# Nanobody variants against an Ig-like domain-containing protein from Eubacteriales

The nanobody covered a mostly β-strand surface of its target, an Ig-like domain-containing protein from Eubacteriales. Aromatic and aliphatic side chains lay across this surface, bordered by an acidic turn and a short polar loop.

Target sequence: MKEYVSVTAKFDEDGSLLPLVINWDDGRKYKIDKITDIRFASSLKSGGVGVRYTCQIMNHTRYLYLESNRWFVEK

Starting nanobody: EVQLVESGGGLVQPGRSLTLSCAASGFTIRTSILGWYRQAPGKQRELVAAIYGRTTYYADSVKGRFTISRDNAKNSIYLQMNSLRPEDTALYYCAAQGVVTGDTYWGQGTQVTVSS

Here is the predicted structure of the unmutated complex.
């Protein structure tokens, strides 16, 4: 199930969007310490290309997805 | 006005190569998710290759034979197709998705036919 989140991000020199902070509705902010992988999401169809970022947050690995200008995590 | 215009399709013999080109105007490709799709008669459209920043994707059926690339200065996207097979016959589309807007733009398609 997708949980949509707000993300502070920047454009990198190679043109890709890099997420920096995950912002939750309750005011929590999770700084992303490192991005260790970027890949296209499975099940890509016309109009729905997604990107998965593998994020390190305080020694935990988390997947963050970008699809059609929306950010989400899996529950 | 956003446009994507494909070119480079044609009729070729099996084992030969083609380069498809896609000229973009009205937006920059540098910050876009870019892809080549194909659709054969009676089949669903499938993603063949994609590029975003330094990240690439290839469908298993074309890995090692096809290469996606882009030229940001010319605002153009390419698909090098080597070792072509009859099953590669399809209408090939380029597409771009803006990561800020979420909008997807499509070209008109260019036909590739691989036949003896």
């Amino acid at each position: 199930m997708k949980e949509y989140v707000s993300v502070t991000a920047k454009f990198d020199e190679d043109g890709s969007l890099l997420p920096l902070v995950i912002n939750w509705d309750d005011g929590r902010k999770y700084k992303i310490d490192k991005i260790t992988d970027i890949r296209f999401a499975s099940s890509l169809k016309s109009g729905g290309v997604g990107v998965r970022y593998t994020c390190q947050i305080m020694n935990h690995t988390r997947y963050l997805y970008l699809e059609s200008n929306r950010w989400f995590v899996e529950k | 006005e956003v446009q994507l215009v494909e070119s480079g399709g044609g009729l070729v013999q099996p084992g030969r190569s083609l380069t498809l080109s896609c000229a973009a105007s009205g937006f920059t490709i540098r910050t876009s998710i870019l892809g080549w799709y194909r659709q054969a008669p009676g089949k669903q459209r499938e993603l063949v290759a994609a590029i975003y920043g330094r990240t690439t994707y290839y469908a298993d059926s074309v890995k090692g034979r096809f290469t996606i690339s882009r030229d940001n200065a010319k605002n153009s996207i390419y698909l090098q197709m080597n070792s072509l097979r009859p099953e590669d016959t399809a209408l090939y589309y380029c597409a771009a998705q803006g990561v800020v807007t979420g909008d997807t733009y499509w070209g008109q398609g260019t036909q590739v036919t691989v036949s003896s």

All structures and binding effects described here were computed by a predictive model, and none was measured. Residues are numbered sequentially along each chain, without an antibody numbering scheme.

At the start, CDR1 lay against target F11 and G15, CDR2 gathered around target F40, and CDR3 reached target L17, L66 and N69. Mutations always refer to the binder, and each variant was made from and compared with the parent, the best design up to that point.

Variant 1. V99I+G102I changed two CDR3 residues: V99 rested against target F11, L17 and L66, while G102 grazed target S68 and N69. The pair was predicted to be deleterious. I102 packed against both loop residues, but I99 lost F11, suggesting a poorer fit in the hydrophobic patch.

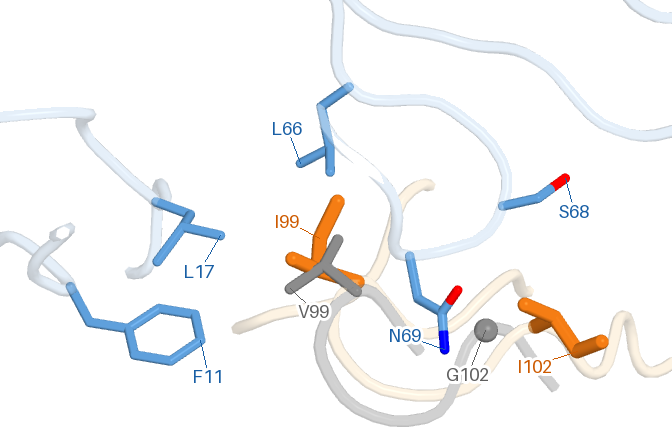
V99I+G102I, with old side chains in gray, new ones in orange and target F11, L17, L66, S68 and N69 in blue. Only one of the repeated predictions is pictured each time, with dashes for its possible hydrogen bonds; some don't hold up in repeat predictions, and the text doesn't count them.

Variant 2. V99L+G102H put leucine at the same hydrophobic patch and histidine beside target S68 and N69. This variant was predicted to bind far more weakly. It could not be placed reliably on the target, so no contacts were available to explain the loss.

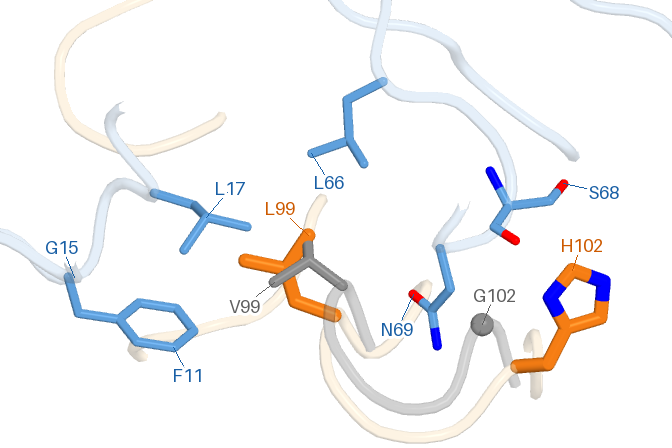
V99L+G102H near target F11, L17, L66, S68 and N69.

Variant 3. G98D replaced a CDR3 glycine that had no consistent contact with the target. The mutation was predicted to be beneficial and was carried forward. D98 made no lasting contact either, but binder Q97 gained a hydrogen bond to the backbone of target V49. Aspartate may have helped indirectly by making the loop less flexible.

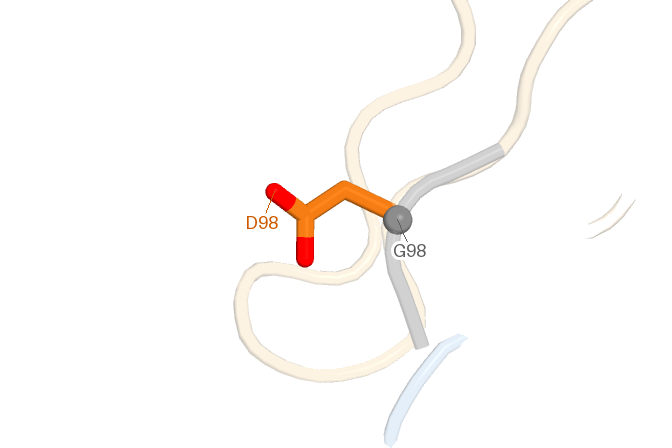
G98D, with no target residue close enough to be drawn.

Variant 4. R30L+T56R altered CDR1 R30, which lay on target G15, and CDR2 T56, which brushed target F40. Together they were predicted to be harmful. The new residues kept those contacts, while binder W106 lost its packing on target G47. Leucine may have been a poor match for the acidic turn, though its effect was not isolated.

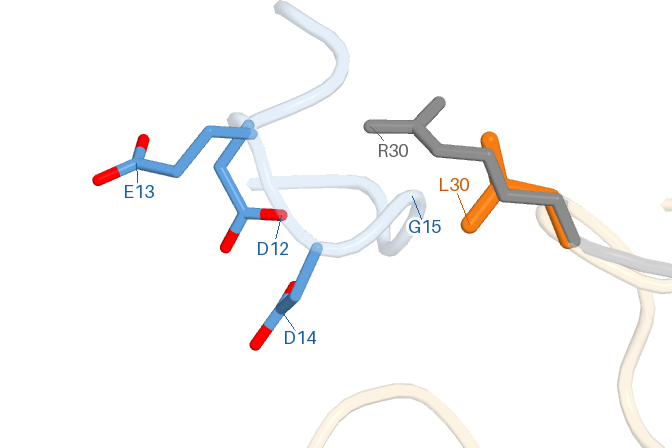
R30L beside target D12, E13, D14 and G15.

Variant 5. G102R gave a long, charged side chain to the glycine that skimmed target S68 and N69. It was predicted to be strongly deleterious. R102 packed on both but came close to target R70, and binder T101 lost its backbone hydrogen bond to target N69. Charge repulsion and disturbed backbone pairing probably outweighed the added packing.

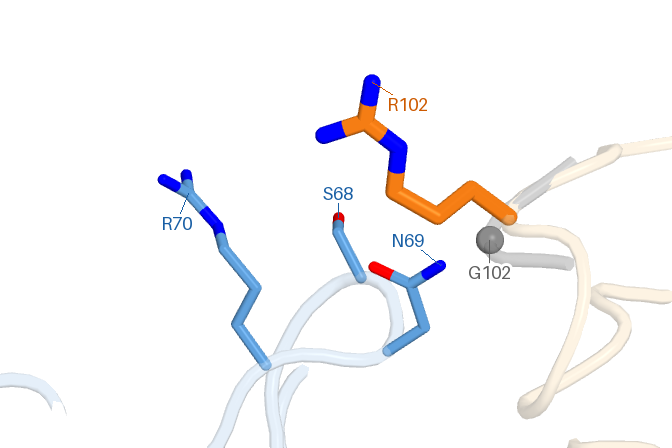
G102R with target S68, N69 and R70.

Variant 6. D98G+G102D removed the aspartate that had no steady target partner and placed one beside target S68 and N69. The result was predicted to bind more weakly. D102 hydrogen-bonded to S68, but the backbone bond from binder T101 to N69 again disappeared. Both that loss and the reversal of G98D may have contributed.

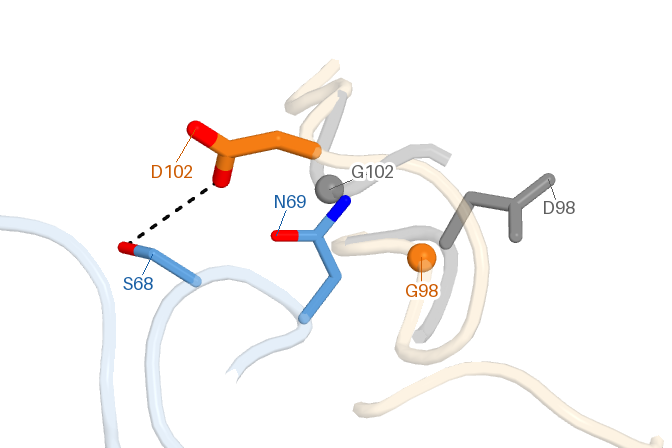
D98G+G102D with target S68 and N69.

Variant 7. A50Y+Y57F changed two CDR2 residues that both sat against target F40. The combination was predicted to be very harmful, and no dependable binding arrangement emerged. A tyrosine may have been too large for the space that alanine occupied, but the loss of the Y57 hydroxyl was not tested separately.

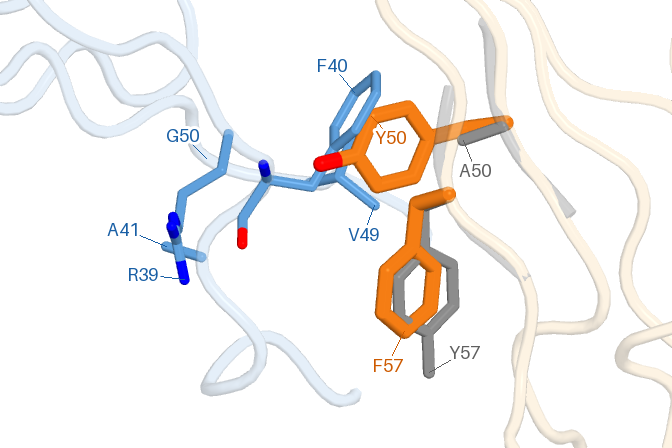
A50Y+Y57F laid onto the parent's pose, near target R39, F40 and V49.

Variant 8. T56V+Y57I replaced a threonine at the edge of target F40 and the tyrosine packed against it. These mutations were predicted to be deleterious. I57 still met F40 and V56 remained peripheral, while binder T55 traded packing on target I38 for a hydrogen bond to its backbone. These small shifts did not clearly explain the outcome.

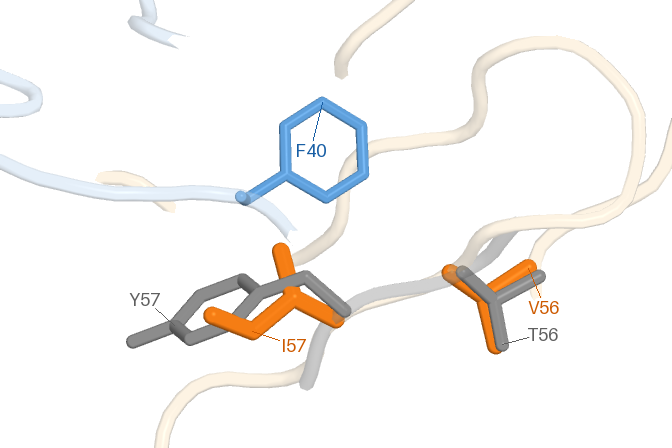
T56V+Y57I beside target F40.

Variant 9. G53N added a side chain where CDR2 only lightly touched target D14 and S16. The variant was predicted to bind more weakly. N53 hydrogen-bonded to S16, but binder Y52 lost its packing there, and binder R70 lost its bond to the D14 backbone. Despite some gains elsewhere, asparagine seems to have displaced more useful interactions than it supplied.

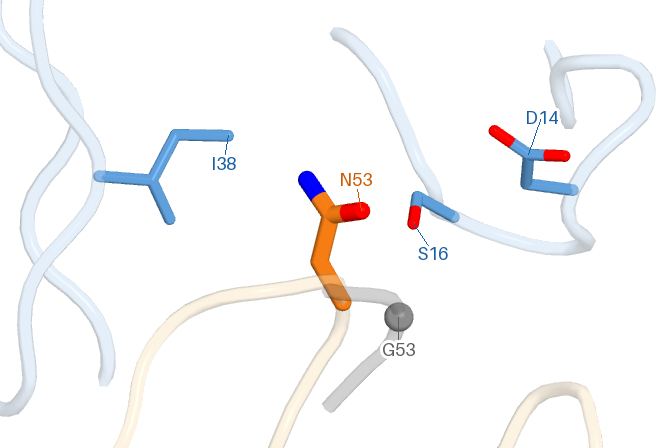
G53N with target D14, S16 and I38.

Variant 10. V99I+G102M enlarged the valine on target F11, L17 and L66 and the glycine next to target S68 and N69. The pair was predicted to be severely deleterious. The modelled placement was too uncertain to assign contacts, although crowding of CDR3 would fit the earlier results at these positions.

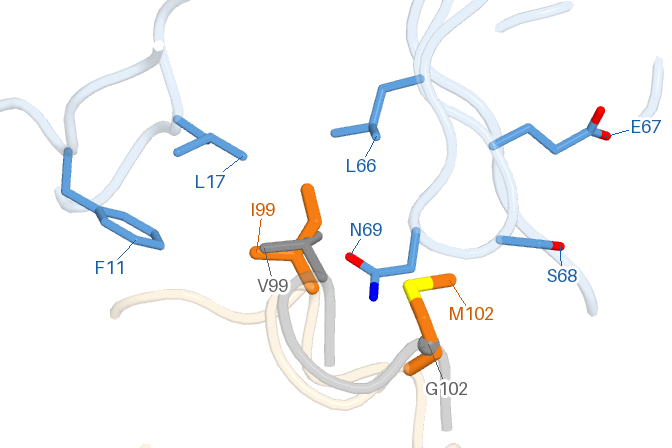
V99I+G102M near target F11, L17, L66, S68 and N69.

Variant 11. T31S+V99I changed two residues that shared target F11, with T31 also touching target G15 and V99 touching target L17 and L66. This design was predicted to bind much more weakly. I99 kept the valine's partners, and S31 kept F11 and hydrogen-bonded to the G15 backbone. The cost may have arisen elsewhere, since binder R70 and Q97 lost their bonds to the backbones of target D14 and V49, respectively.

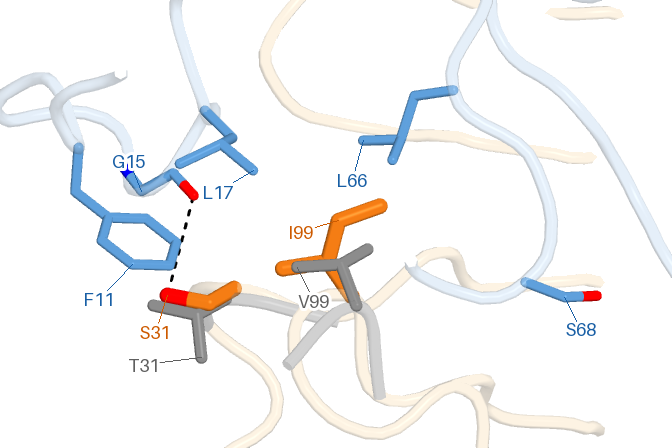
T31S+V99I with target F11, G15, L17 and L66.

Variant 12. Y52F+G102S changed the glycine beside target S68 and N69 and a CDR2 tyrosine that contacted target S16, F40 and V51 and hydrogen-bonded to the L17 backbone. The mutations were predicted to be harmful. F52 packed on L17, F40 and V51 but had no hydroxyl to make the bond. S102 packed on the polar loop, while binder T101 lost its bond to N69. Either missing hydrogen bond could have mattered.

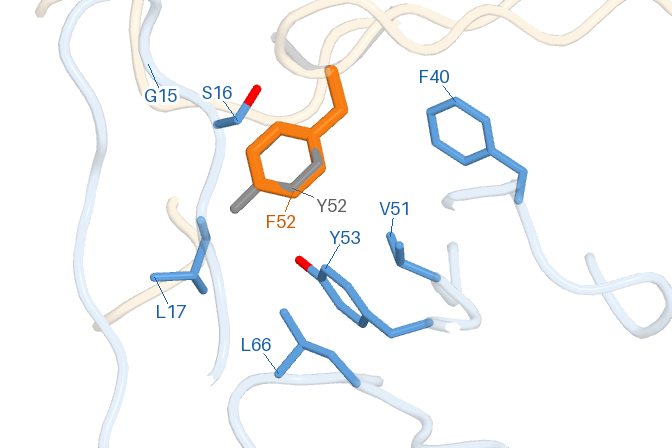
Y52F among target S16, L17, F40 and V51.

Variant 13. R30Y+T55L replaced the arginine on target G15 and a CDR2 threonine on target I38 and F40. Predicted to bind more tightly, this variant became the parent. Y30 lay across target D14 and G15 and hydrogen-bonded to the E13 backbone, while L55 added target R39 to its contacts. Binder I33 lost target F40 and V49. Fuller coverage of the acidic turn was a plausible benefit, but neither mutation was tested alone.

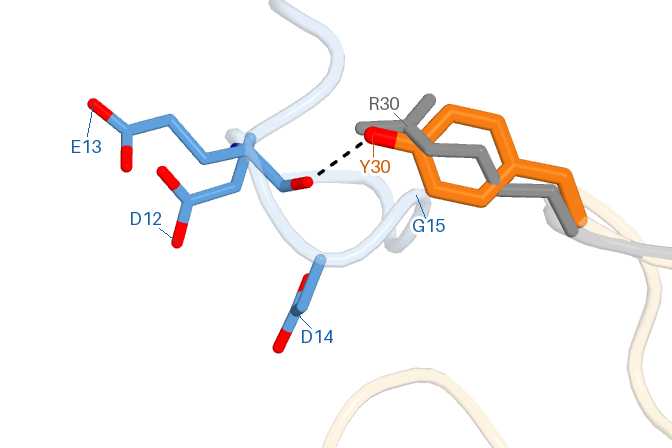
R30Y beside target D12, E13, D14 and G15.

Variant 14. Y52F+Q97I changed the tyrosine bonded to the backbone of target L17 and a CDR3 glutamine that touched target G48 and bonded to the V49 backbone. The pair was predicted to be highly deleterious. F52 packed among target L17, F40, V51 and L66, and I97 met target S68, but both bonds were gone. Nonpolar contact apparently could not substitute for them.

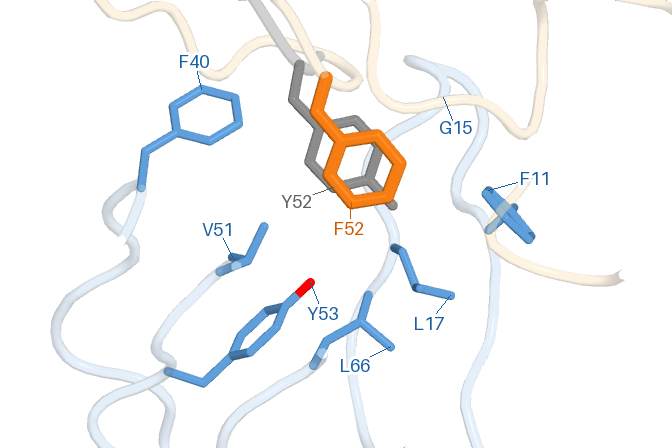
Y52F with target L17, F40, V51 and L66.

Variant 15. L55T+Y57G restored threonine where leucine touched target I38, R39 and F40, and removed the tyrosine ring resting on F40. The change was predicted to be helpful, and both mutations were kept. T55 packed on I38 and F40, while G57 hardly reached F40. Binder I33 gained contact with target V51, and framework Y37 with target G48, suggesting that a less bulky CDR2 let the nanobody settle differently.

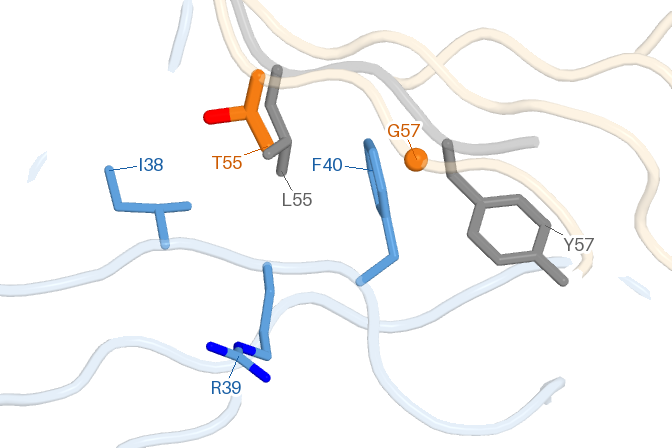
L55T+Y57G beside target I38, R39 and F40.

Variant 16. T55I+G57H enlarged the threonine on target I38 and F40 and the glycine at the fringe of F40. The variant was predicted to bind more weakly. I55 added target R39, and H57 and binder I33 packed on F40, but the newly gained contacts with target V51 and G48 disappeared. Renewed bulk may have undone the parent's seating.

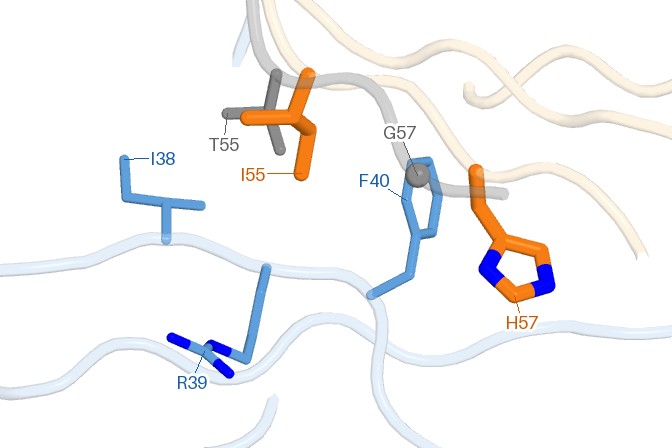
T55I+G57H beside target I38, R39 and F40.

The best design was variant 15, which differed from the start by R30Y+Y57G+G98D and was predicted to bind far more tightly, with a confidently modelled interface.

Final nanobody: EVQLVESGGGLVQPGRSLTLSCAASGFTIYTSILGWYRQAPGKQRELVAAIYGRTTGYADSVKGRFTISRDNAKNSIYLQMNSLRPEDTALYYCAAQDVVTGDTYWGQGTQVTVSS

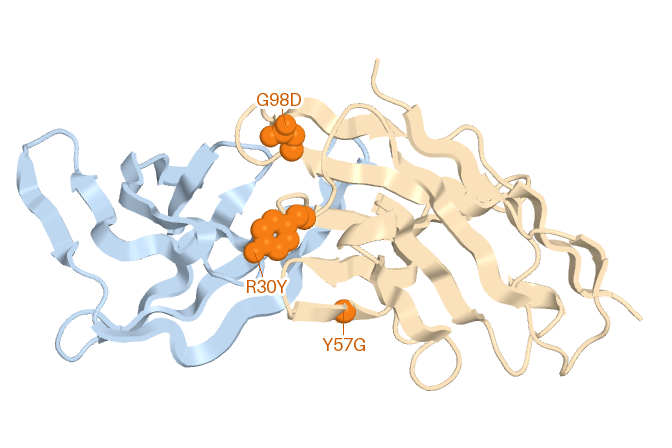
The final complex, with the target in pale blue, the binder in pale orange and the side chains that differ from the start as orange spheres.

For this target, the predictions favored compact binder side chains on the hydrophobic strands: T31 and V99 at target F11, A50 and T55 at target F40, and I33 at target V51. They also favored hydrogen bonds to the target backbone, made by binder Y30, Y37, Y52, R70 and Q97. At the acidic turn, binder R54 formed salt bridges with target D12 and D14, and at the polar loop the backbones of binder V100 and T101 bonded to target N69. Aspartate was preferred to glycine at binder position 98, despite making no steady contact.

The predictions argued against adding side chains at binder G53 or G102, particularly a positive charge near target R70. On the evidence of paired mutations only, they also disfavored enlarging binder A50 or V99, removing the polar groups of Y52 or Q97, and placing bulky residues at both 55 and 57.